# Side-chain changes in a minibinder against a DUF4443 domain protein

The site on this DUF4443 domain-containing protein, from a Desulfurococcaceae archaeon, mixes hydrophobic side chains with charged ones and with glycine-rich stretches that offer little but backbone. A binder must cover the nonpolar surface without leaving nearby polar groups unsatisfied. All structures and binding outcomes here were computed, and none was measured experimentally.

Target sequence: MEVLVKVKKLYQPLRGIKPSFRAYHVFLALTSLRREGPLGRITLSRKLELGEAAVKTLVRRLRDSGLATVDRVAGVLLTEKGVEAAELLESLMIYLGPLELGPICGGCRTYGLVLKGFRKVLEDVGYLKLRDLVVREGADGALIVYCGDRPVMPVSGGFEEVAGTLSEVAQRSCSSGDILVISICCSNSSECSRAPIEAALDLLDP

Starting binder, 82 residues: MRRARRFARALIERVIGRLMRYLERLFLREHHLHRDLRPRDLSDEELAELYDLVYNIFEAIFPIDEEEFESFFFEFFFNRRR

The two are predicted to dock like this:
Amino acid sequence: MEVLVKVKKLYQPLRGIKPSFRAYHVFLALTSLRREGPLGRITLSRKLELGEAAVKTLVRRLRDSGLATVDRVAGVLLTEKGVEAAELLESLMIYLGPLELGPICGGCRTYGLVLKGFRKVLEDVGYLKLRDLVVREGADGALIVYCGDRPVMPVSGGFEEVAGTLSEVAQRSCSSGDILVISICCSNSSECSRAPIEAALDLLDP
Amino acid sequence: MRRARRFARALIERVIGRLMRYLERLFLREHHLHRDLRPRDLSDEELAELYDLVYNIFEAIFPIDEEEFESFFFEFFFNRRR
């Protein structure tokens, strides 16, 4: 909880100035540095699809918060506190990126996020709230699957069993108690493909 | 506002058309309907069941109102079949 507050401050306005990067940029920066760090600013710019000026600001905020340091040769790397923050985020959610779901998506692309242990939370909050948050963040729709041996999709009045490629993706990507959130993107944008991350972080905000 | 609604409808029609074809096959099989059965071959009762099933799935994925979906559903299934 304290780490989530510190992470949130990274993308909040500072002295009235709102950064041009968003919550999903912070998530991807921390998790990319954890997995592949140290990384240079140019590599971060490419991975985050974020301009160099915005990356410079993001890195400065990571440094000022004690989450990262900059080595002149190796690039940006996480501190012990940065590793703890990244590991906490990864314990809550795993970004799968683009999914190959075949005919269910038609001509639209789909991007997946696993929310670990989130089924009970979503049963209390309501699956339509998460769906609406994903759409608000730029998706054309959001497909929500409750993971398990027989993955199901919550609908009005009950559940629908999923089958085929979607069932296979759910079974290999997540476990009982987890949620698979899929943004449906009929126009290609970073906002749509990362909408599940942005929506999940907003939902976790106290 | 009229321009935004026309864009949203065109987008919905493109996505709905492809997604509904896949879901129709998936859920007709689930409810033990013949896979070669076409909407015009369904009784009024069977068509209402299909409509409710597809609507409930679409409502869970897309934030659309029922009146807009109903109009689109019958246009999609009956105009394409004629």

In the starting model, the binder's first helix lay along target Ile104, Gly106, Cys108 and Cys186. Its second helix and the following loop met target Arg131, Asp140 to Leu143, Met153, Val155 and Glu160. Each candidate was made from the best design so far and compared with it.

Candidate 1. A60D and F62W made predicted binding much weaker. Binder Ala60, in the second helix, had rested against target Val155, and loop residue Phe62 against target Asp140, Gly141 and Ile184. Both had hydrogen-bonded to target Arg131 through their backbones. The variant could not be placed reliably, so a carboxylate beside valine and an oversized ring remained only possible causes.

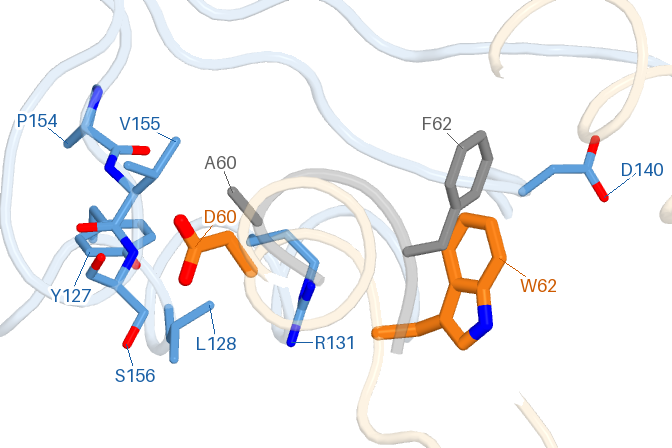
A60D and F62W overlaid on the earlier pose near target Arg131, Asp140 and Val155, with old side chains gray, new ones orange and target residues blue. These views use one predicted model apiece and draw its polar contacts as dashes; the text counts only contacts that most of the models share.

Candidate 2. With L19R and L53M, predicted binding was essentially unchanged. In the first helix, Leu19 had only grazed target Ile104, whereas Arg19 formed a salt bridge with target Glu160. Met53, in the second helix, remained as marginal to Glu160 as leucine had been. The pose shifted and binder Ile61 lost target Gly141, which may have offset the new charge pair.

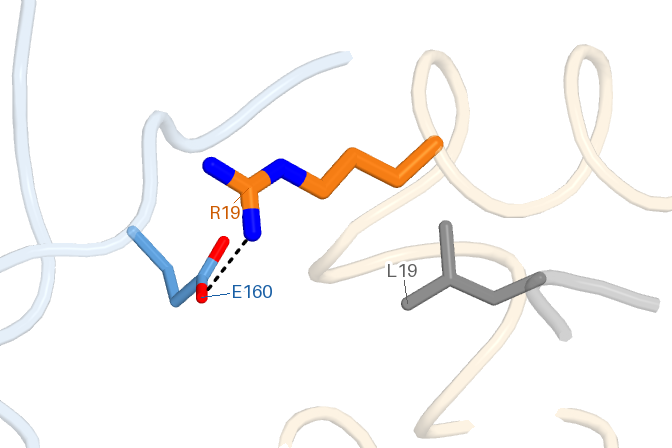
L19R beside target Glu160, with the old binder overlaid on the new pose.

Candidate 3. R18L and Y22F, both in the first helix, left predicted binding about level. Arg18 had lain against target Gly106, and Leu18 met target Ile104 instead. Tyr22 had touched that isoleucine, but Phe22 made no consistent contact. One nonpolar contact appeared simply to replace another.

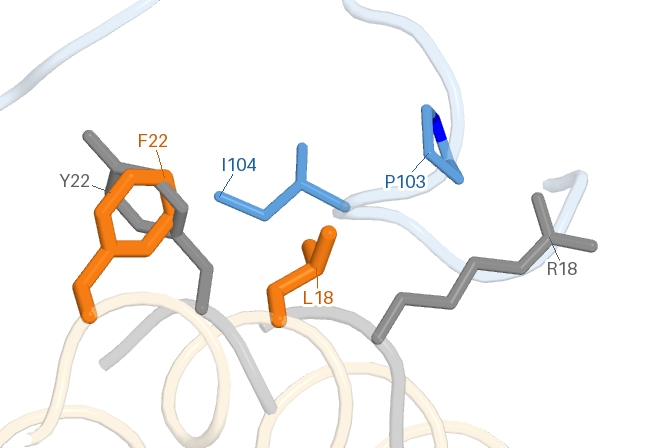
R18L and Y22F near target Pro103 and Ile104, with the old binder overlaid on the new pose.

Candidate 4. R18K and F62Y made no appreciable difference to predicted binding. Lys18 kept the contact with target Gly106 and added Pro103. Tyr62 retained the contacts of phenylalanine, including the backbone hydrogen bond to target Arg131. Both changes conserved side-chain character, which probably explained their tolerance in this background.

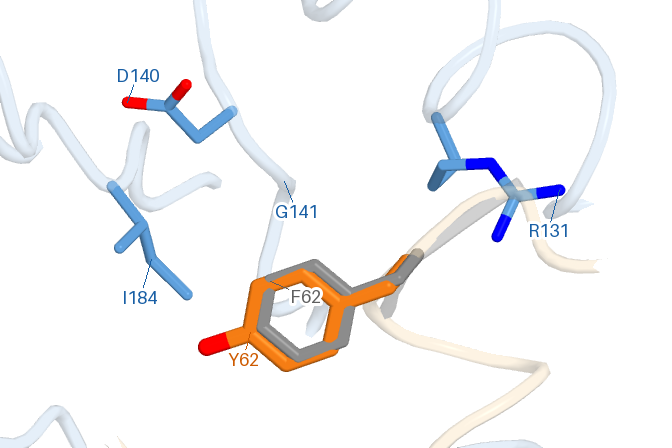
F62Y with target Arg131, Asp140, Gly141 and Ile184.

Candidate 5. L11R and E30R, both in the first helix, gave stronger predicted binding. Leu11 had sat against target Cys186, while Arg11 only brushed Cys186 and Ser187. Binder Ile12 now reached target Asp140 and Cys186. Glu30 had lacked a stable partner, but Arg30 formed a salt bridge with target Glu160. Replacing a like charge with an opposite one plausibly helped, although neither change was tested alone. Both were carried forward in the new best design so far.

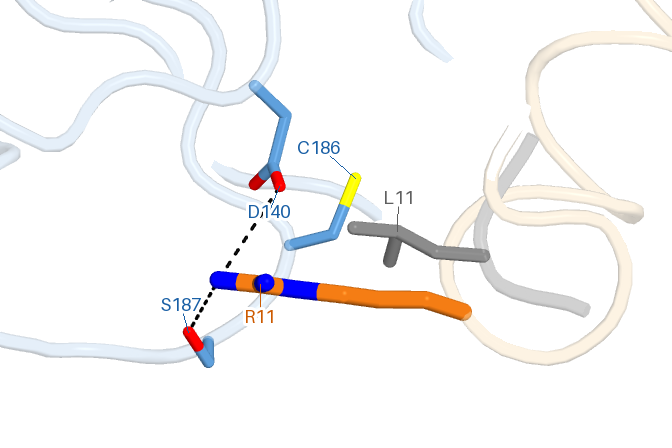
L11R near target Asp140, Cys186 and Ser187.

Candidate 6. R18K with F62R weakened predicted binding sharply. The model gave no dependable arrangement, so nothing could be said about what replaced the contacts of Arg18 with target Gly106 or of Phe62 with target Gly141 and Ile184. Because candidate 4 had tolerated lysine at 18, suspicion fell on Arg62, which would exchange an aromatic ring for a positive charge near target Arg131.

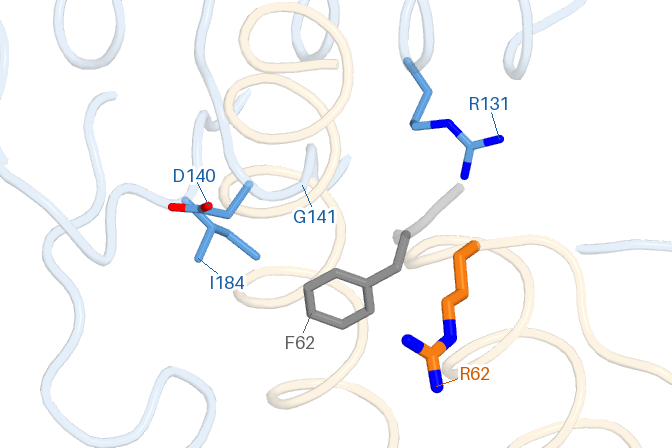
F62R overlaid on the earlier pose, with target Arg131, Asp140, Gly141 and Ile184.

Candidate 7. Predicted binding was weaker with R18Q and I61A. Gln18 stayed against target Gly106 and added a hydrogen bond to its backbone. Ala61, at the end of the second helix, kept the backbone-to-backbone hydrogen bond with target Ala142 but lost the contacts that isoleucine had made with Leu143 and Met153. A methyl group was probably too small for this hydrophobic patch.

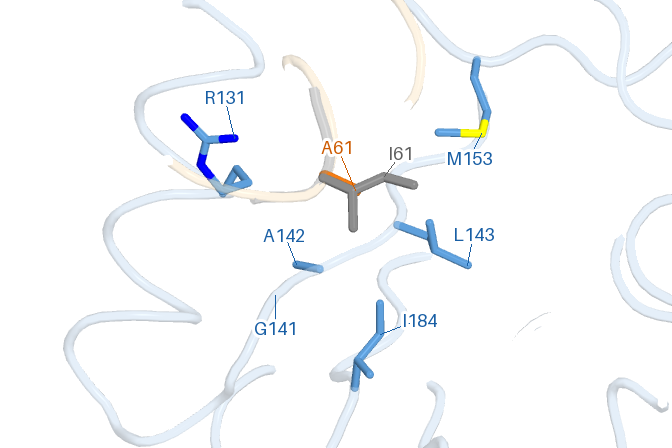
I61A with target Ala142, Leu143 and Met153.

Candidate 8. V15F and N18 from R18N, both in the first helix, made predicted binding much stronger. Val15 had touched target Cys108, whereas the larger Phe15 lay against Ile104, Cys105 and Ile184. Asn18 moved from arginine's contact at target Gly106 to Ile104 and hydrogen-bonded to the backbone of Pro103 and Ile104. Binder Ala8 also gained target Ser187. A ring covering nonpolar surface and a short amide pairing with backbone both suited the site, though their contributions were not separated. This became the best design so far, and both changes were kept.

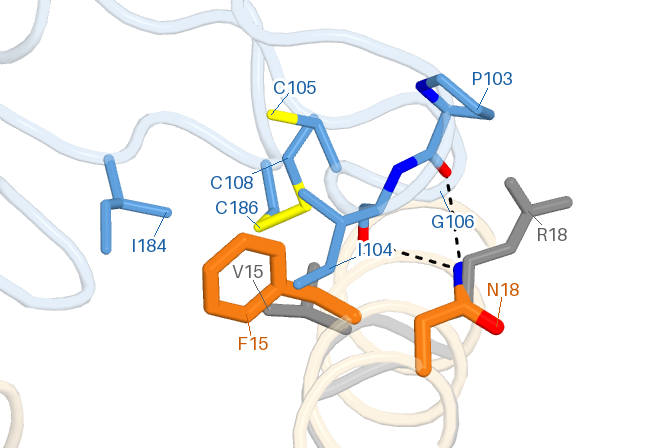
V15F and R18N with target Pro103, Ile104, Cys105, Cys108 and Ile184.

Candidate 9. L53F and F62Y led to much weaker predicted binding. Phe53 pressed against target Glu160, which leucine had scarcely reached. Tyr62 kept target Asp140 but lost Gly141 and the backbone hydrogen bond to Arg131. In the first helix, binder Ala8, Arg11 and Arg14 also lost contacts. Since candidate 4 had accommodated tyrosine, the bulk at 53 or the altered background may have been responsible.

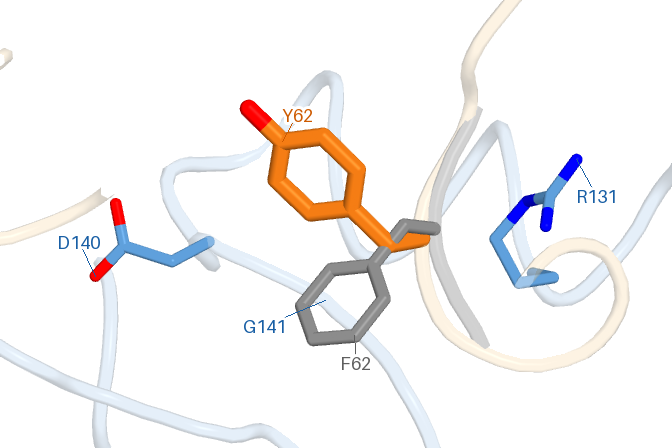
F62Y with target Arg131, Asp140 and Gly141.

Candidate 10. I61T and N79R weakened predicted binding. Thr61 held the backbone bond to target Ala142 and the contact with Leu143, but no longer reached Met153. Position 79, in a loop near the binder's C-terminus, had no lasting target contact as either residue. The shorter, more polar side chain at 61 was therefore the likelier cause.

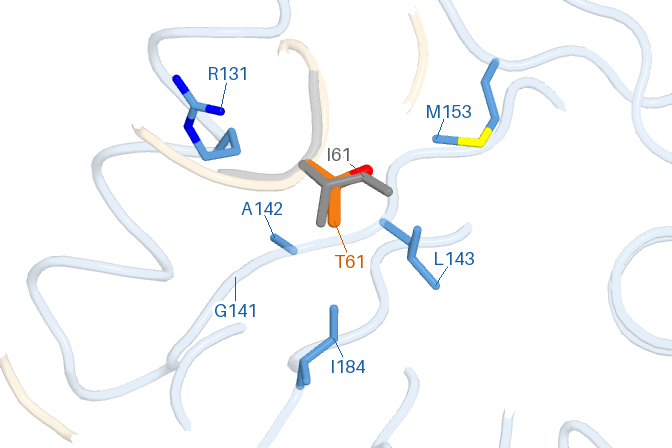
I61T with target Ala142, Leu143 and Met153.

Candidate 11. After R14K and F15L, predicted binding stayed about the same. In the first helix, Lys14 remained against target Gly106 without arginine's hydrogen bond to its backbone. Leu15 kept target Ile104 and Cys105 and exchanged Ile184 for Cys108. Neither that hydrogen bond nor an aromatic ring at 15 seemed essential when the replacements were chemically similar.

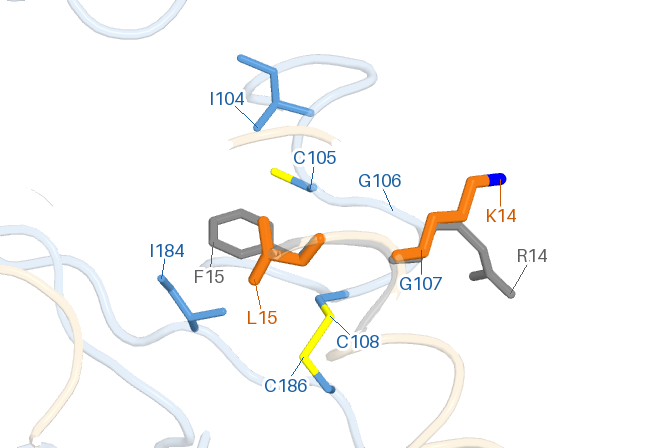
F15L and R14K with target Ile104, Cys105, Gly106, Cys108 and Ile184.

Candidate 12. R14Y together with I61V gave far weaker predicted binding. Tyr14 touched target Gly106 but lacked the hydrogen bond, and binder Asn18 lost its bond to the backbone of target Ile104. Val61 retained target Ala142 and Leu143 but, like threonine, fell short of Met153. As valine is nonpolar, reach appeared to matter at 61, although the lost charge at 14 could also have contributed.

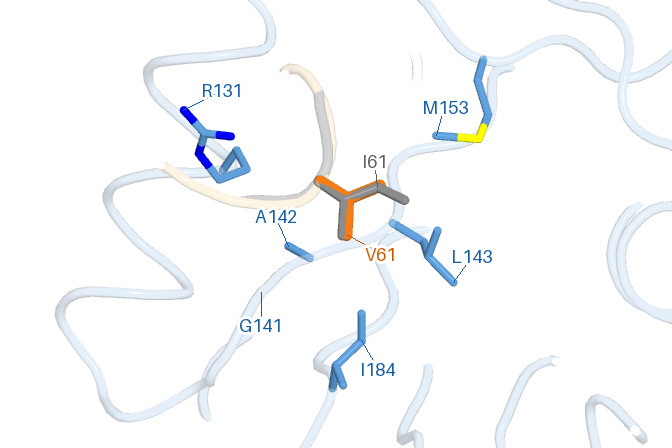
I61V with target Ala142, Leu143 and Met153.

Candidate 13. Predicted binding weakened with I12V and I61T. Val12, in the first helix, kept target Cys186 and added Asp140. Thr61 again retained target Ala142 and Leu143 while losing Met153, and binder Pro63 lost its contact with target Arg131. The same result with a different accompanying change strengthened the case against threonine at 61.

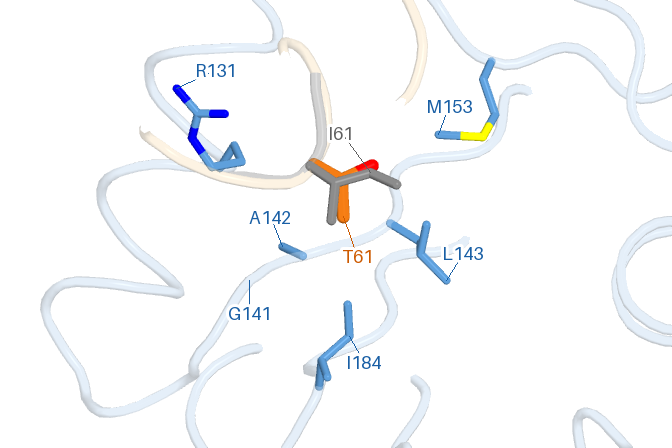
I61T near target Arg131, Leu143 and Met153.

Candidate 14. F15L and I57H produced much weaker predicted binding. Leu15 met target Cys105, Cys108 and Cys186 but gave up Ile104 and Ile184, and binder Ala8, Arg11 and Arg14 lost contacts too. His57, in the second helix, touched target Met153 and Glu160 just as isoleucine had. Leucine had been tolerated in candidate 11, so a polar ring against methionine was a plausible cause, though the contacts at 57 did not show it.

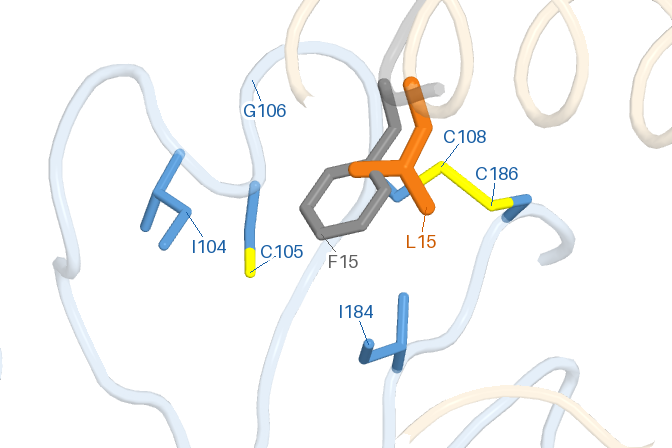
F15L with target Ile104, Cys105, Cys108, Ile184 and Cys186.

Candidate 15. With A8I and R14Q, predicted binding was markedly weaker. Ala8 had fitted against target Ser187, but the larger Ile8 made no regular contact. Gln14 lay along target Gly106 and Gly107 without the hydrogen bond, and binder Asn18 came away from target Ile104. Either extra bulk at 8 or loss of the basic side chain at 14 may have unsettled the first helix.

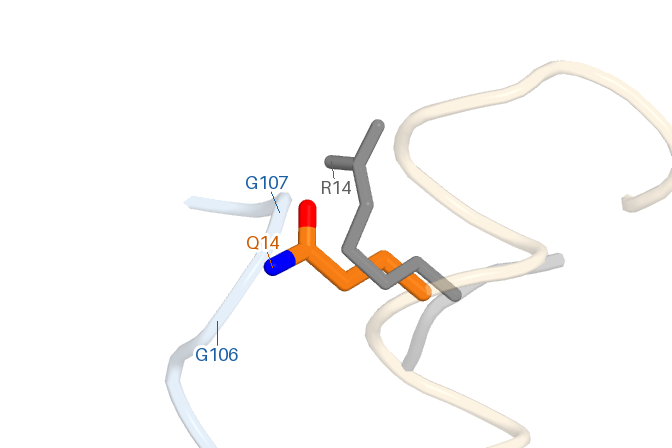
R14Q with target Gly106 and Gly107.

Candidate 16. R14N and F15K left predicted binding much weaker. Asn14 lost hold of target Gly106. Lys15 lay by target Gly107 and Cys108, leaving the Ile104, Cys105 and Ile184 surface that phenylalanine had covered, and binder Ala8 and Arg11 also lost contacts. A charged amine would be a poor match for that nonpolar surface, though shortening residue 14 may have shared in the loss.

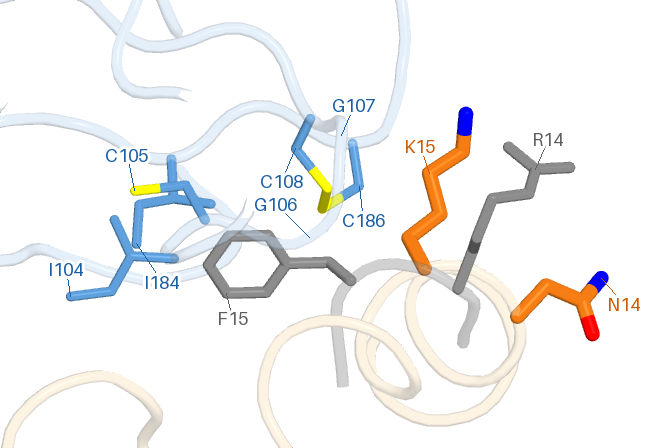
F15K and R14N with target Ile104, Cys105, Gly106, Gly107, Cys108 and Ile184.

Candidate 8 was the best design overall. It carried L11R, V15F, R18N and E30R, and its predicted binding was much stronger than that of the starting design, with a confidently modelled interface.

Final sequence: MRRARRFARARIERFIGNLMRYLERLFLRRHHLHRDLRPRDLSDEELAELYDLVYNIFEAIFPIDEEEFESFFFEFFFNRRR

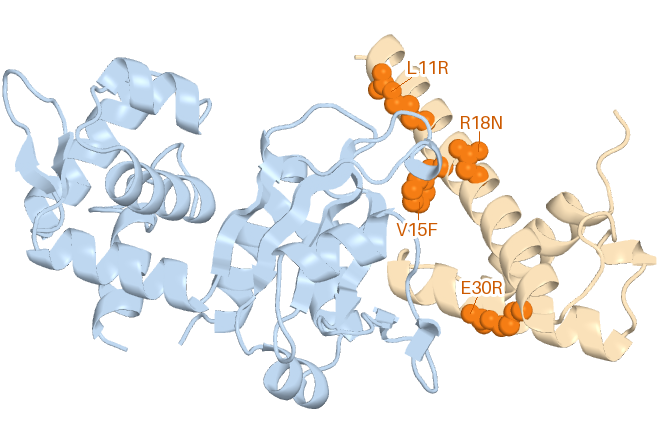
The final complex, with the target pale blue, the binder pale orange and side chains that differ from the start as orange spheres.

On the binder's first helix, the predictions favored a large hydrophobic residue at 15 against target Ile104 and Cys105, together with asparagine at 18 to bond with the backbone of target Pro103 and Ile104. They also favored a long basic residue at 14 beside target Gly106, and arginines at 11 and 30, the latter facing target Glu160. In the second helix and loop, they favored isoleucine at 61, spanning target Leu143 and Met153, and phenylalanine at 62, with the backbone there bonded to target Ala142 and Arg131.

The clearest thing to avoid was a shorter side chain at 61. Predicted binding was also weaker in candidates with charge at 15, 60 or 62, tryptophan at 62, histidine at 57, an uncharged residue at 14, or added bulk at 8 or 53. Because every change came in a pair, these preferences remained inferences.